The target is a cupin domain protein from Planctomycetota.

Target sequence: MTERAASPINRASAPTNATPAPNNSTLAAQGSTAAIVNLPSLPGVECPCGIAKRAFADRDETPGTVHLTQISKDAREHYHKEHTEVYVILQCEPDAAIELDGQRTPIQTMTSILIPPGVRHRAIGQMQVLIFCTPNFDPADEYFD

Starting antibody Fv, with heavy (H:) and light (L:) chains each numbered sequentially: VH: EVQLVQSGAEVKKPGASVKVSCKASGYTSTSRFIHWVRQAPGQGLEWMGRITPSSGDTNYAQKFQGRVTMTRDTSISTAYMELSRLRSDDTAVYYCARGKLDYWGQGTLVTVSS VL: QSVLTQPPSVSEAPRQRVTISCSGSSSYFRFLEIHWYQQLPGKAPKLLIYYNQQRRAGVSDRFSGSKSGTSASLAISGLQSEDEADYYCAAWDNSLFAWVFGGGTKLTVL

Predicted complex (target, then binder):
């Protein structure tokens, strides 16, 4: 008797059997279960510089959280002691920049920025940023000089 | 399957110290803050401070500065809170809680009476 | 002396809807990420709602959260006797570098 493993099919046209996806809370109870989140569909959290939408914030097993952040005015310089962030600029105004340890660098769409713990940083100007934060985001790991 | 399991109830006299333990399981214990929150009988929740288990760094609420010490032993995934110079108004249930306070220990009743 | 203010009690009949408010006097309140906790008698608090309106996995959709610039609310629909508990709003307040809690609201289902 030969049993073939169920083969997941790479059929782009195969219909998904999608019930409207539950909000992430139902899937997060399973730990290592795969999850799908549409970032723009998440409720936003108002912050001093704009609005953040954070995926996977309620999961214990993930190595990090993924954020879609709309920055509408200059951010306050801050740093983290435990978290590393990676910014990917999705769109930005022509004069947008990132300050890293006081050094201002112009940015453009698809610029990727690695921000380890201890690095003082602030976004300058309007931008939409995809942020990966590891370990999982905690607003209590935010410090100001 | 995340669990925070605390040490058992304590009865202390005024002037003594108490040390409560909080053992974490079901996640990488160094990846999240551990906060300590207490609740006096019939009262609300009061934040005491936190420890960063990866580094051992601590931050204490001003009210407890000088009387509280938070430590951890990463080899056994356990955080500790020690409160010294106890007085009767320190009678409370002491909780540990993780990160964004998403998981809580079962609580440890500390009774301070003469 | 709570930074977050809640009514001390609310009551409502079974199967009805109740709203529990949480307000702050600081202009910084609009930036707080409000969480809601249920505490059953003799038990530790249990997280229901985080980041103002996101429901935790396993929490009934009878519970919902909302927030404006000066107030947050927990709504409970279809009230049941097991909903009798104390409810707390809470947030990490970076200006105070502390978790802050509301004073708690005792819900009675009459």
């Amino acid at each position: 008797m030969t049993e073939r493993a169920a083969s997941p099919i790479n059929r782009a046209s195969a219909p998904t059997n999608a019930t409207p996806a539950p909000n992430n809370s139902t899937l997060a109870a399973q730990g290592s279960t795969a999850a799908i989140v549409n970032l723009p569909s998440l409720p936003g959290v108002e912050c001093p510089c704009g609005i953040a939408k954070r995926a996977f914030a309620d999961r214990d097993e993930t190595p990090g959280t993924v954020h879609l952040t709309q920055i509408s005015k200059d951010a306050r310089e801050h740093y983290h002691k435990e978290h590393t962030e990676v910014y990917v600029i999705l769109q930005c105004e022509p004069d947008a920049a990132i300050e890293l340890d006081g050094q201002r660098t112009p940015i453009q769409t698809m610029t990727s920025i690695l921000i380890p713990p201890g690095v003082r940083h602030r976004a300058i100007g309007q931008m939409q940023v995809l942020i990966f934060c590891t370990p999982n985001f905690d607003p209590a790991d935010e410090y100001f000089d | 399957e995340v669990q925070l399991v605390q040490s058992g109830a304590e009865v202390k006299k005024p002037g003594a110290s108490v040390k409560v333990s909080c053992k974490a399981s079901g996640y990488t214990s160094t990846s999240r803050f551990i906060h300590w929150v207490r609740q006096a009988p019939g009262q609300g929740l009061e934040w005491m401070g936190r420890i960063t288990p990866s580094s051992g760094d601590t931050n204490y609420a001003q009210k407890f500065q000088g009387r509280v010490t938070m430590t951890r032993d990463t080899s056994i995934s356990t955080a500790y809170m020690e409160l010294s110079r106890l007085r009767s108004d320190d009678t409370a249930v002491y909780y540990c809680a993780r990160g964004k306070l998403d998981y809580w220990g079962q609580g440890t009743l500390v009774t301070v009476s003469s | 002396q709570s930074v977050l203010t809640q009514p001390p009690s609310v009551s409502e009949a079974p199967r009805q809807r109740v709203t529990i408010s949480c307000s702050g006097s600081s202009s910084y309140f609009r930036f707080l990420e409000i969480h809601w906790y249920q505490q059953l008698p003799g038990k530790a608090p249990k997280l229901l709602i985080y980041y103002n309106q996101q429901r935790r996995a396993g929490v009934s959709d009878r519970f919902s959260g909302s927030k404006s610039g000066t107030s947050a609310s927990l709504a409970i629909s279809g009230l049941q006797s097991e909903d009798e508990a104390d409810y707390y709003c809470a947030a990490w307040d970076n200006s105070l570098f502390a978790w802050v809690f509301g004073g708690g609201t005792k819900l009675t289902v009459l």

The structures and effects described here are a model's predictions, plausible but never tested by experiment.

## Mutant 1: L:Asn52Asp

Following L:Asn52Asp, the binder was predicted to bind more tightly than the starting design. The asparagine, in CDR-L2, had no steady target contact, and the aspartate only grazed the target's Val45. Nearby, L:Ala57 gained a backbone hydrogen bond to target Asp58 and lost its packing against target Ala28. Any benefit was probably indirect, perhaps through how the loop settled. This mutant became the working design.

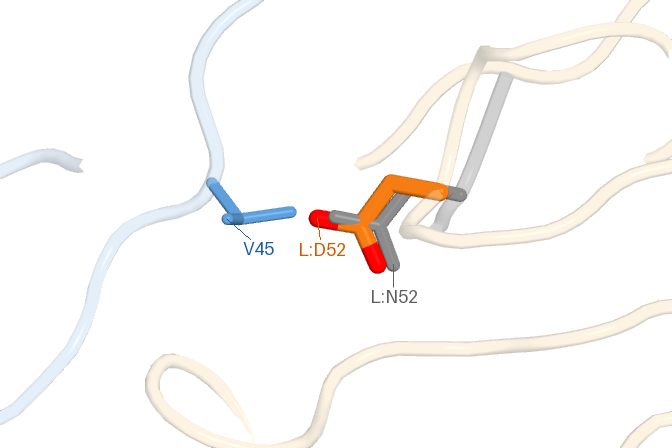
L:Asn52Asp beside target Val45, with the old side chain gray, the new one orange and target residues blue. In every panel, a dashed line is a polar contact in that particular model; the discussion ignores those that don't recur across predictions.

## Mutant 2: L:Asp52Ile and L:Trp92Val

L:Asp52Ile with L:Trp92Val produced far looser predicted binding than the working design. The model could not place this mutant reliably, so its contacts were unknown. L:Trp92, in CDR-L3, had rested against target Ala140, and valine may have been too small to replace its ring. However, the same mutant swapped the aspartate for a hydrophobic residue, so neither edit could be blamed alone. Both were dropped.

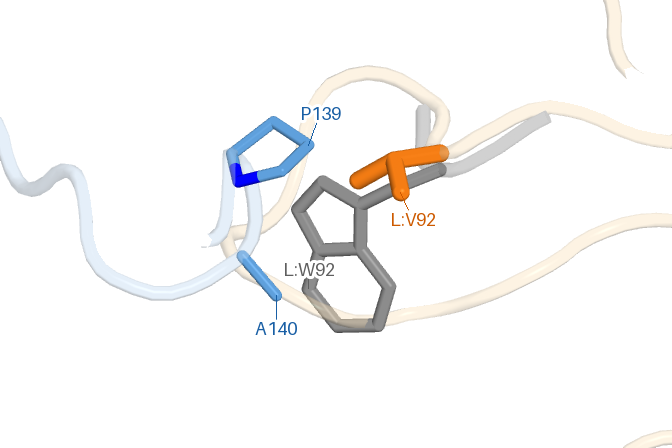
L:Trp92Val laid onto the earlier design's pose, with target Pro139 and Ala140.

## Mutant 3: L:Glu33Lys

For L:Glu33Lys, the computed verdict was strongly unfavorable. The CDR-L1 glutamate had packed against target Val45 and formed a salt bridge with target Arg54. The mutant had no trustworthy pose, but reversing the charge presumably replaced that attraction with repulsion. The glutamate stayed.

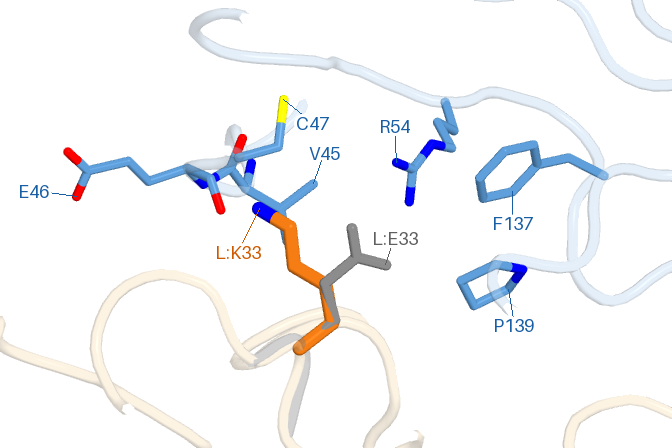
L:Glu33Lys laid onto the earlier design's pose, among target Val45, Glu46, Cys47, Arg54, Phe137 and Pro139.

## Mutant 4: H:Gly99Ser and L:Asn94Ser

Set against the working design, H:Gly99Ser with L:Asn94Ser was predicted to be worse. At H:99, in CDR-H3, serine brushed target Asp138 just as glycine had. At L:94, in CDR-L3, faint contacts with target Glu142 and Phe144 became equally faint ones with Arg4 and Phe144. The pose shifted, and at target Asp60, H:Val2 lost its packing and H:Tyr103 its hydrogen bond, while H:Arg32 gained a salt bridge. The rearrangement may have mattered more than either serine's own contacts. Neither edit was kept.

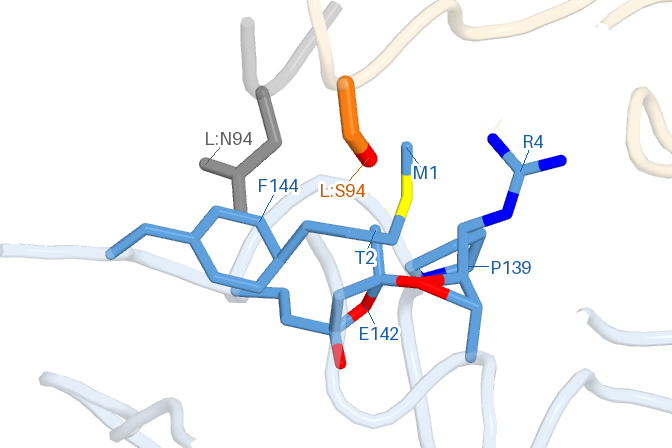
L:Asn94Ser with target residues including Arg4, Glu142 and Phe144.

## Mutant 5: L:Arg56Lys

The binder with L:Arg56Lys was modelled as comparable to the working design. The CDR-L2 arginine had only skirted target Asp58, whereas the lysine, in a shifted pose, formed a salt bridge with target Asp60. H:Arg98 meanwhile lost its own bridge to Asp60, so the acid in effect changed partners. Either positive residue seemed to suit this acidic loop, and the arginine was retained.

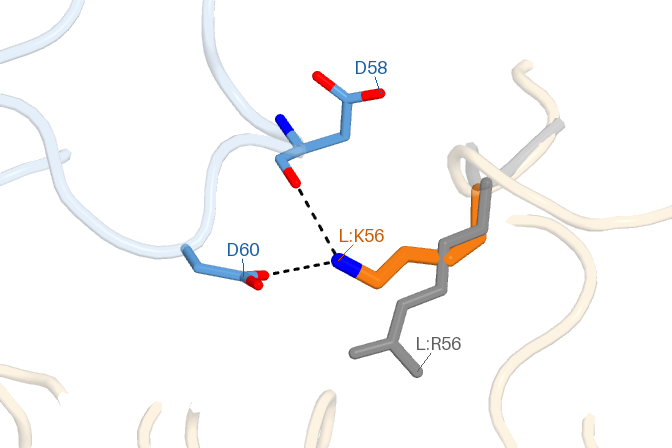
L:Arg56Lys near target Asp58 and Asp60, with the old binder laid onto the new pose.

## Mutant 6: H:Gly99Thr and L:Tyr50Lys

The mutant carrying H:Gly99Thr and L:Tyr50Lys showed a loss in predicted affinity. The threonine made a hydrogen bond to target Asp138. The framework lysine packed against target Asp58 as the tyrosine had, adding a hydrogen bond to its backbone and a salt bridge with target Asp60. But the pose moved, taking H:Arg32 off target Asn136 and both H:Val2 and H:Arg98 off Asp60.

Both mutants that replaced H:Gly99 had now fared worse, hinting that the loop needed glycine's small size or flexibility, though each had a second edit. These edits were discarded.

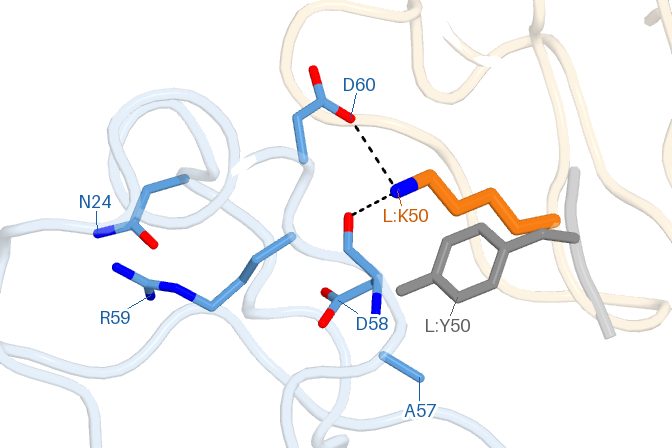
L:Tyr50Lys with target Asn24, Ala57, Asp58, Arg59 and Asp60.

## Mutant 7: H:Arg98Gly and H:Asp102Asn

After H:Arg98Gly and H:Asp102Asn, the binder was expected to bind about as tightly as the working design. Glycine gave up the arginine's salt bridge with target Asp60. Asparagine, also in CDR-H3, turned a close approach of like charges into a hydrogen bond with that same residue, and H:Lys100 picked up a bridge to it as the pose shifted. Losses and gains plausibly cancelled, and the pair was not adopted.

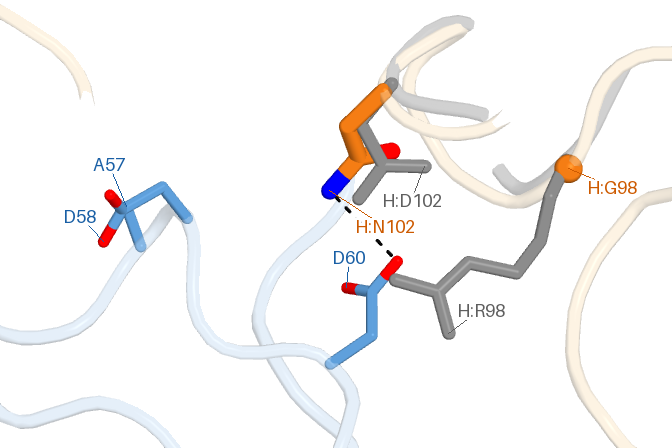
H:Asp102Asn and H:Arg98Gly with target Ala57, Asp58 and Asp60.

## Mutant 8: H:Arg98Gly and L:Ala57Thr

Compared with the working design, H:Arg98Gly with L:Ala57Thr gave equivalent computed binding. The bridge to target Asp60 again disappeared. The CDR-L2 threonine kept alanine's backbone hydrogen bond to target Asp58 and added another through its side chain, while the shifted pose let L:Tyr51 and L:Gln54 bond to the target's backbone. H:Arg98 thus appeared dispensable, at least where other polar contacts could compensate. The working design stood.

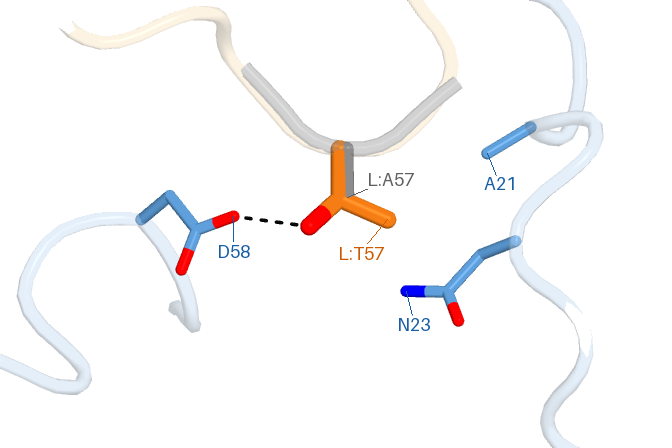
L:Ala57Thr with target Ala21, Asn23 and Asp58, the old binder laid onto the new pose.

## Mutant 9: H:Asp57Glu and L:Phe31Tyr

The modelled verdict on H:Asp57Glu with L:Phe31Tyr was favorable. The CDR-H2 aspartate had made no lasting contact, but glutamate, one methylene longer, packed against target Lys81 and formed a salt bridge with it. In CDR-L1, tyrosine lay against target Glu46, Cys47 and Pro48 as phenylalanine had. The longer reach to Lys81 was the more visible explanation, although the edits were never separated. Both entered the working design.

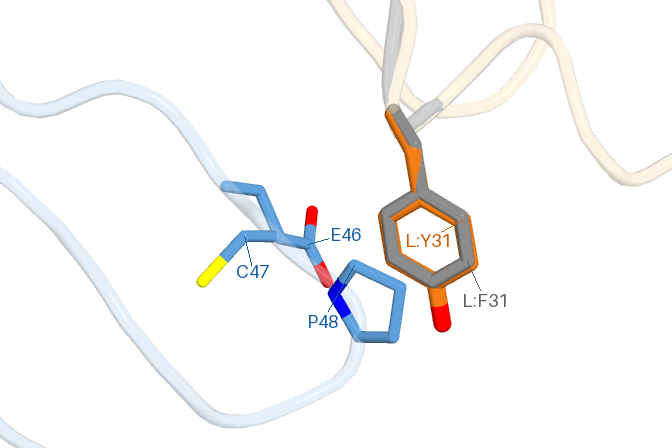
L:Phe31Tyr with target Glu46, Cys47 and Pro48.

## Mutant 10: H:Thr52Ser and H:Ser54Arg

With the working design as reference, H:Thr52Ser plus H:Ser54Arg was predicted to be better. In CDR-H2, the threonine had packed against target Glu82, and the serine replacing it made a hydrogen bond instead. At H:54, arginine exchanged a hydrogen bond to Glu82 for a salt bridge and also bonded to the backbone of target Lys81. A hydroxyl and a positive charge together probably suited the carboxylate well.

Farther away, H:Thr28 gained hydrogen bonds to target Glu61, and H:Arg98 lost its bridge to target Asp60. Both edits were carried forward.

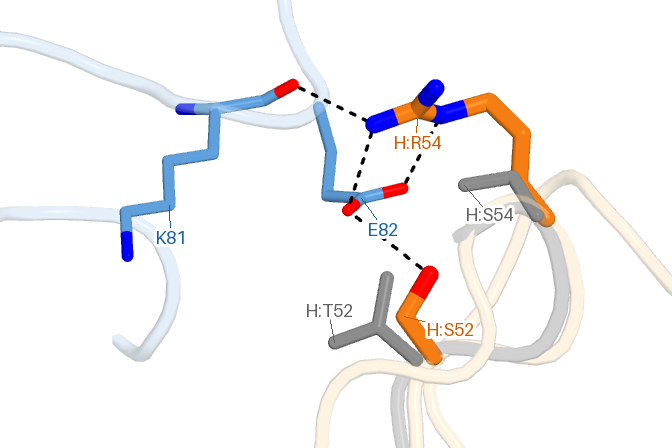
H:Ser54Arg and H:Thr52Ser at target Lys81 and Glu82, with the old binder laid onto the new pose.

## Mutant 11: H:Ser31Asp and L:Tyr28Asp

With H:Ser31Asp and L:Tyr28Asp, the binder was a predicted match for the working design. In CDR-H1, the aspartate packed against target Pro135, which serine had hardly reached, but it also sat near the like charge of target Glu61. Better packing may have offset that repulsion. Neither residue at L:28, in CDR-L1, engaged the target steadily. The edits were left out.

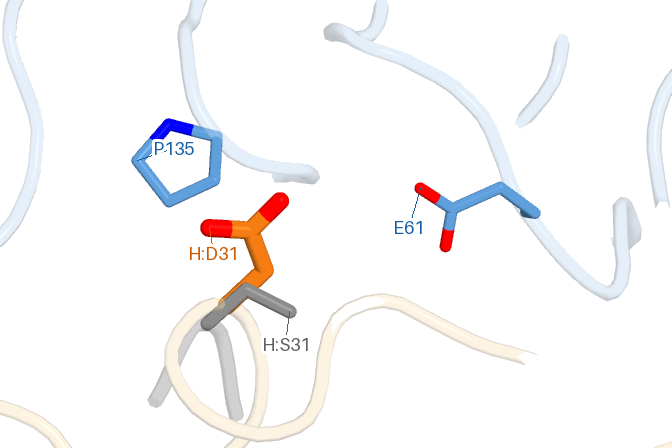
H:Ser31Asp with target Glu61 and Pro135.

## Mutant 12: H:Lys100Ile

H:Lys100Ile brought no real change in computed affinity. The CDR-H3 lysine had donated a hydrogen bond to the backbone of target Ala57, whereas isoleucine merely brushed target Pro139. H:Arg98 regained its bridge to target Asp60, and H:Thr28 let go of target Glu61. The lysine's bond was apparently not essential, but with nothing gained, the lysine stayed.

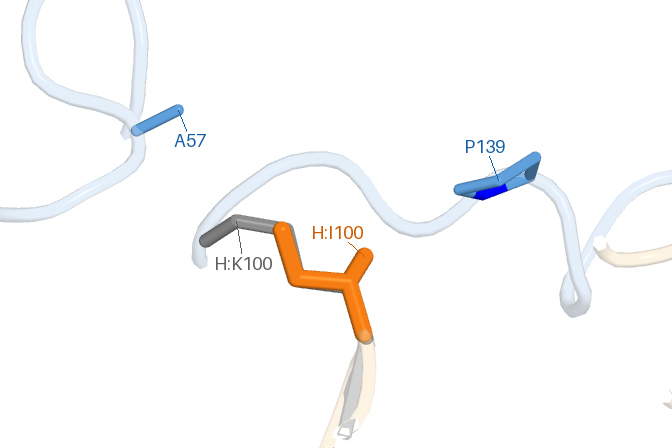
H:Lys100Ile with target Ala57 and Pro139.

## Mutant 13: L:Tyr28Asp

Following L:Tyr28Asp alone, the binder was expected to hold the target about as tightly as before. The pose shifted, but neither side chain had a steady target contact, which probably explained why such different residues were interchangeable. The edit was not kept. Its neutrality also suggested that H:Ser31Asp had done little in mutant 11.

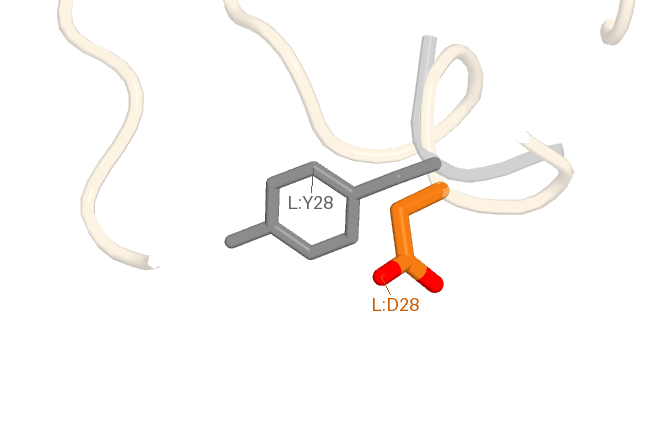
L:Tyr28Asp, with no target residue near enough to be drawn.

## Mutant 14: H:Ser31Asp and L:Gln54Asn

H:Ser31Asp with L:Gln54Asn produced looser predicted binding than the working design. The aspartate again packed against target Pro135. In CDR-L2, glutamine had packed against target Pro43, which the shorter asparagine scarcely reached. The pose shifted, and H:Thr28 lost its bonds to target Glu61. Since H:Ser31Asp had been tolerated earlier, the shortening at L:54 was the likelier cause, though it was not tested alone. Both edits were dropped.

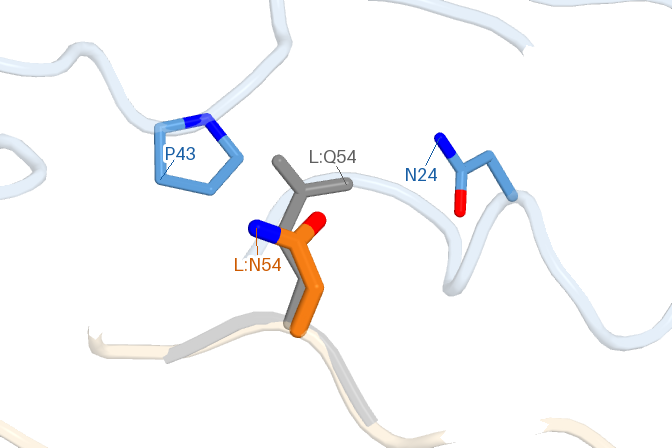
L:Gln54Asn with target Asn24 and Pro43, the old binder laid onto the new pose.

## Mutant 15: L:Arg56Glu

For L:Arg56Glu, the predicted verdict was unfavorable. Like the arginine, glutamate made only slight contact with target Asp58, but elsewhere hydrogen bonds were lost from H:Thr28 to target Glu61 and from H:Arg98 to the target's Asp60 backbone. Lysine had been tolerated here, so charge was the likely issue: an acid can be repelled by an acidic loop without pressing against it. The arginine remained.

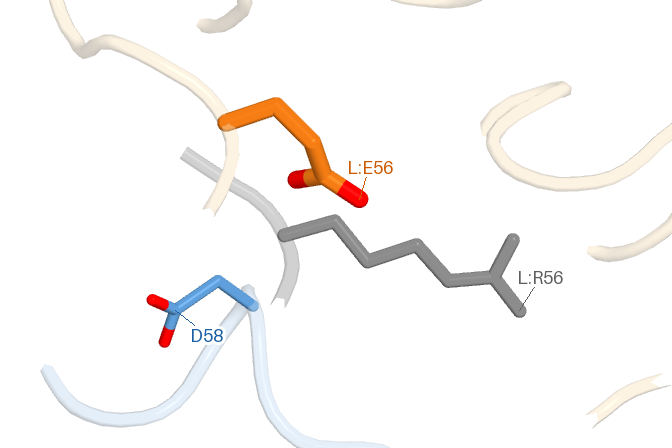
L:Arg56Glu beside target Asp58.

## Mutant 16: H:Ser52Leu and H:Arg54Ile

Measured against the working design in the model, H:Ser52Leu with H:Arg54Ile was predicted to be far worse. Leucine packed against target Glu82 but could not hydrogen-bond to it. Isoleucine only grazed it, giving up both the salt bridge and the bond to the target's Lys81 backbone, and the pose shifted. Hydrocarbon beside a carboxylate stripped of these polar partners probably accounted for the loss. Neither edit was kept.

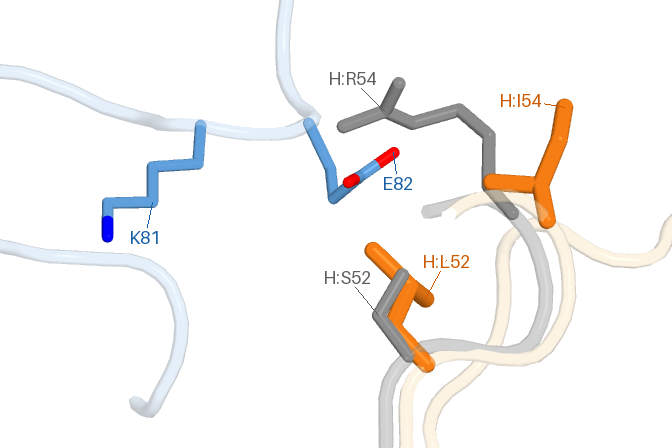
H:Arg54Ile and H:Ser52Leu at target Lys81 and Glu82.

## The final design and the target's preferences

The best design was mutant 10, which carried L:Asn52Asp, L:Phe31Tyr, H:Asp57Glu, H:Thr52Ser and H:Ser54Arg. It was predicted to bind far better than the start, with a confidently modelled interface.

Final sequences: VH: EVQLVQSGAEVKKPGASVKVSCKASGYTSTSRFIHWVRQAPGQGLEWMGRISPRSGETNYAQKFQGRVTMTRDTSISTAYMELSRLRSDDTAVYYCARGKLDYWGQGTLVTVSS VL: QSVLTQPPSVSEAPRQRVTISCSGSSSYFRYLEIHWYQQLPGKAPKLLIYYDQQRRAGVSDRFSGSKSGTSASLAISGLQSEDEADYYCAAWDNSLFAWVFGGGTKLTVL

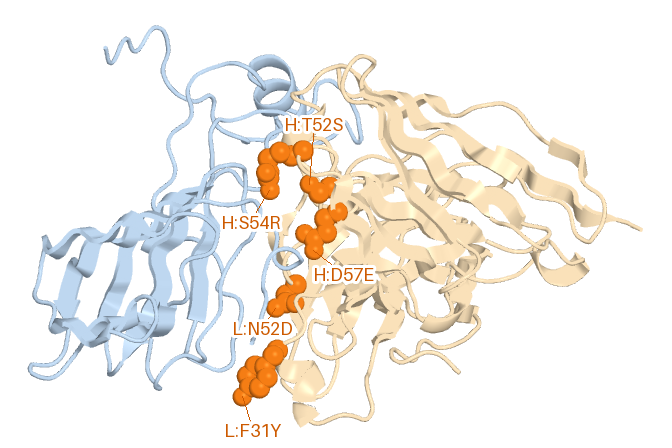
The whole final complex, with the target pale blue, the binder pale orange and side chains that differ from the start as orange spheres.

The predictions favored complementary charges with enough reach. The target's Lys81 and Glu82 were best served by glutamate at H:57, arginine at H:54 and serine at H:52, and its Arg54 by glutamate at L:33. Its acidic loop of Asp58, Asp60 and Glu61 accepted varied hydrogen-bond donors and favored a positive residue over an acid at L:56, though extra salt bridges there did not reliably help.

Aromatic side chains supplied much of the packing: L:Tyr31 on target Glu46 to Pro48, L:Tyr51 on Val45, Arg54 and Ala57, and H:Phe33, L:Trp92 and L:Phe97 along the stretch from Asp138 to Tyr143. Their individual importance was not isolated. More tentatively, the predictions favored keeping glutamine at L:54, against target Pro43, and glycine at H:99. Aspartate was preferred at L:52 despite little direct contact, while L:28 and H:100 tolerated very different residues.

What the predictions argued against most strongly was a positive charge facing target Arg54, hydrophobic residues in place of the polar pair at target Glu82, and the joint loss of L:Asp52 and L:Trp92.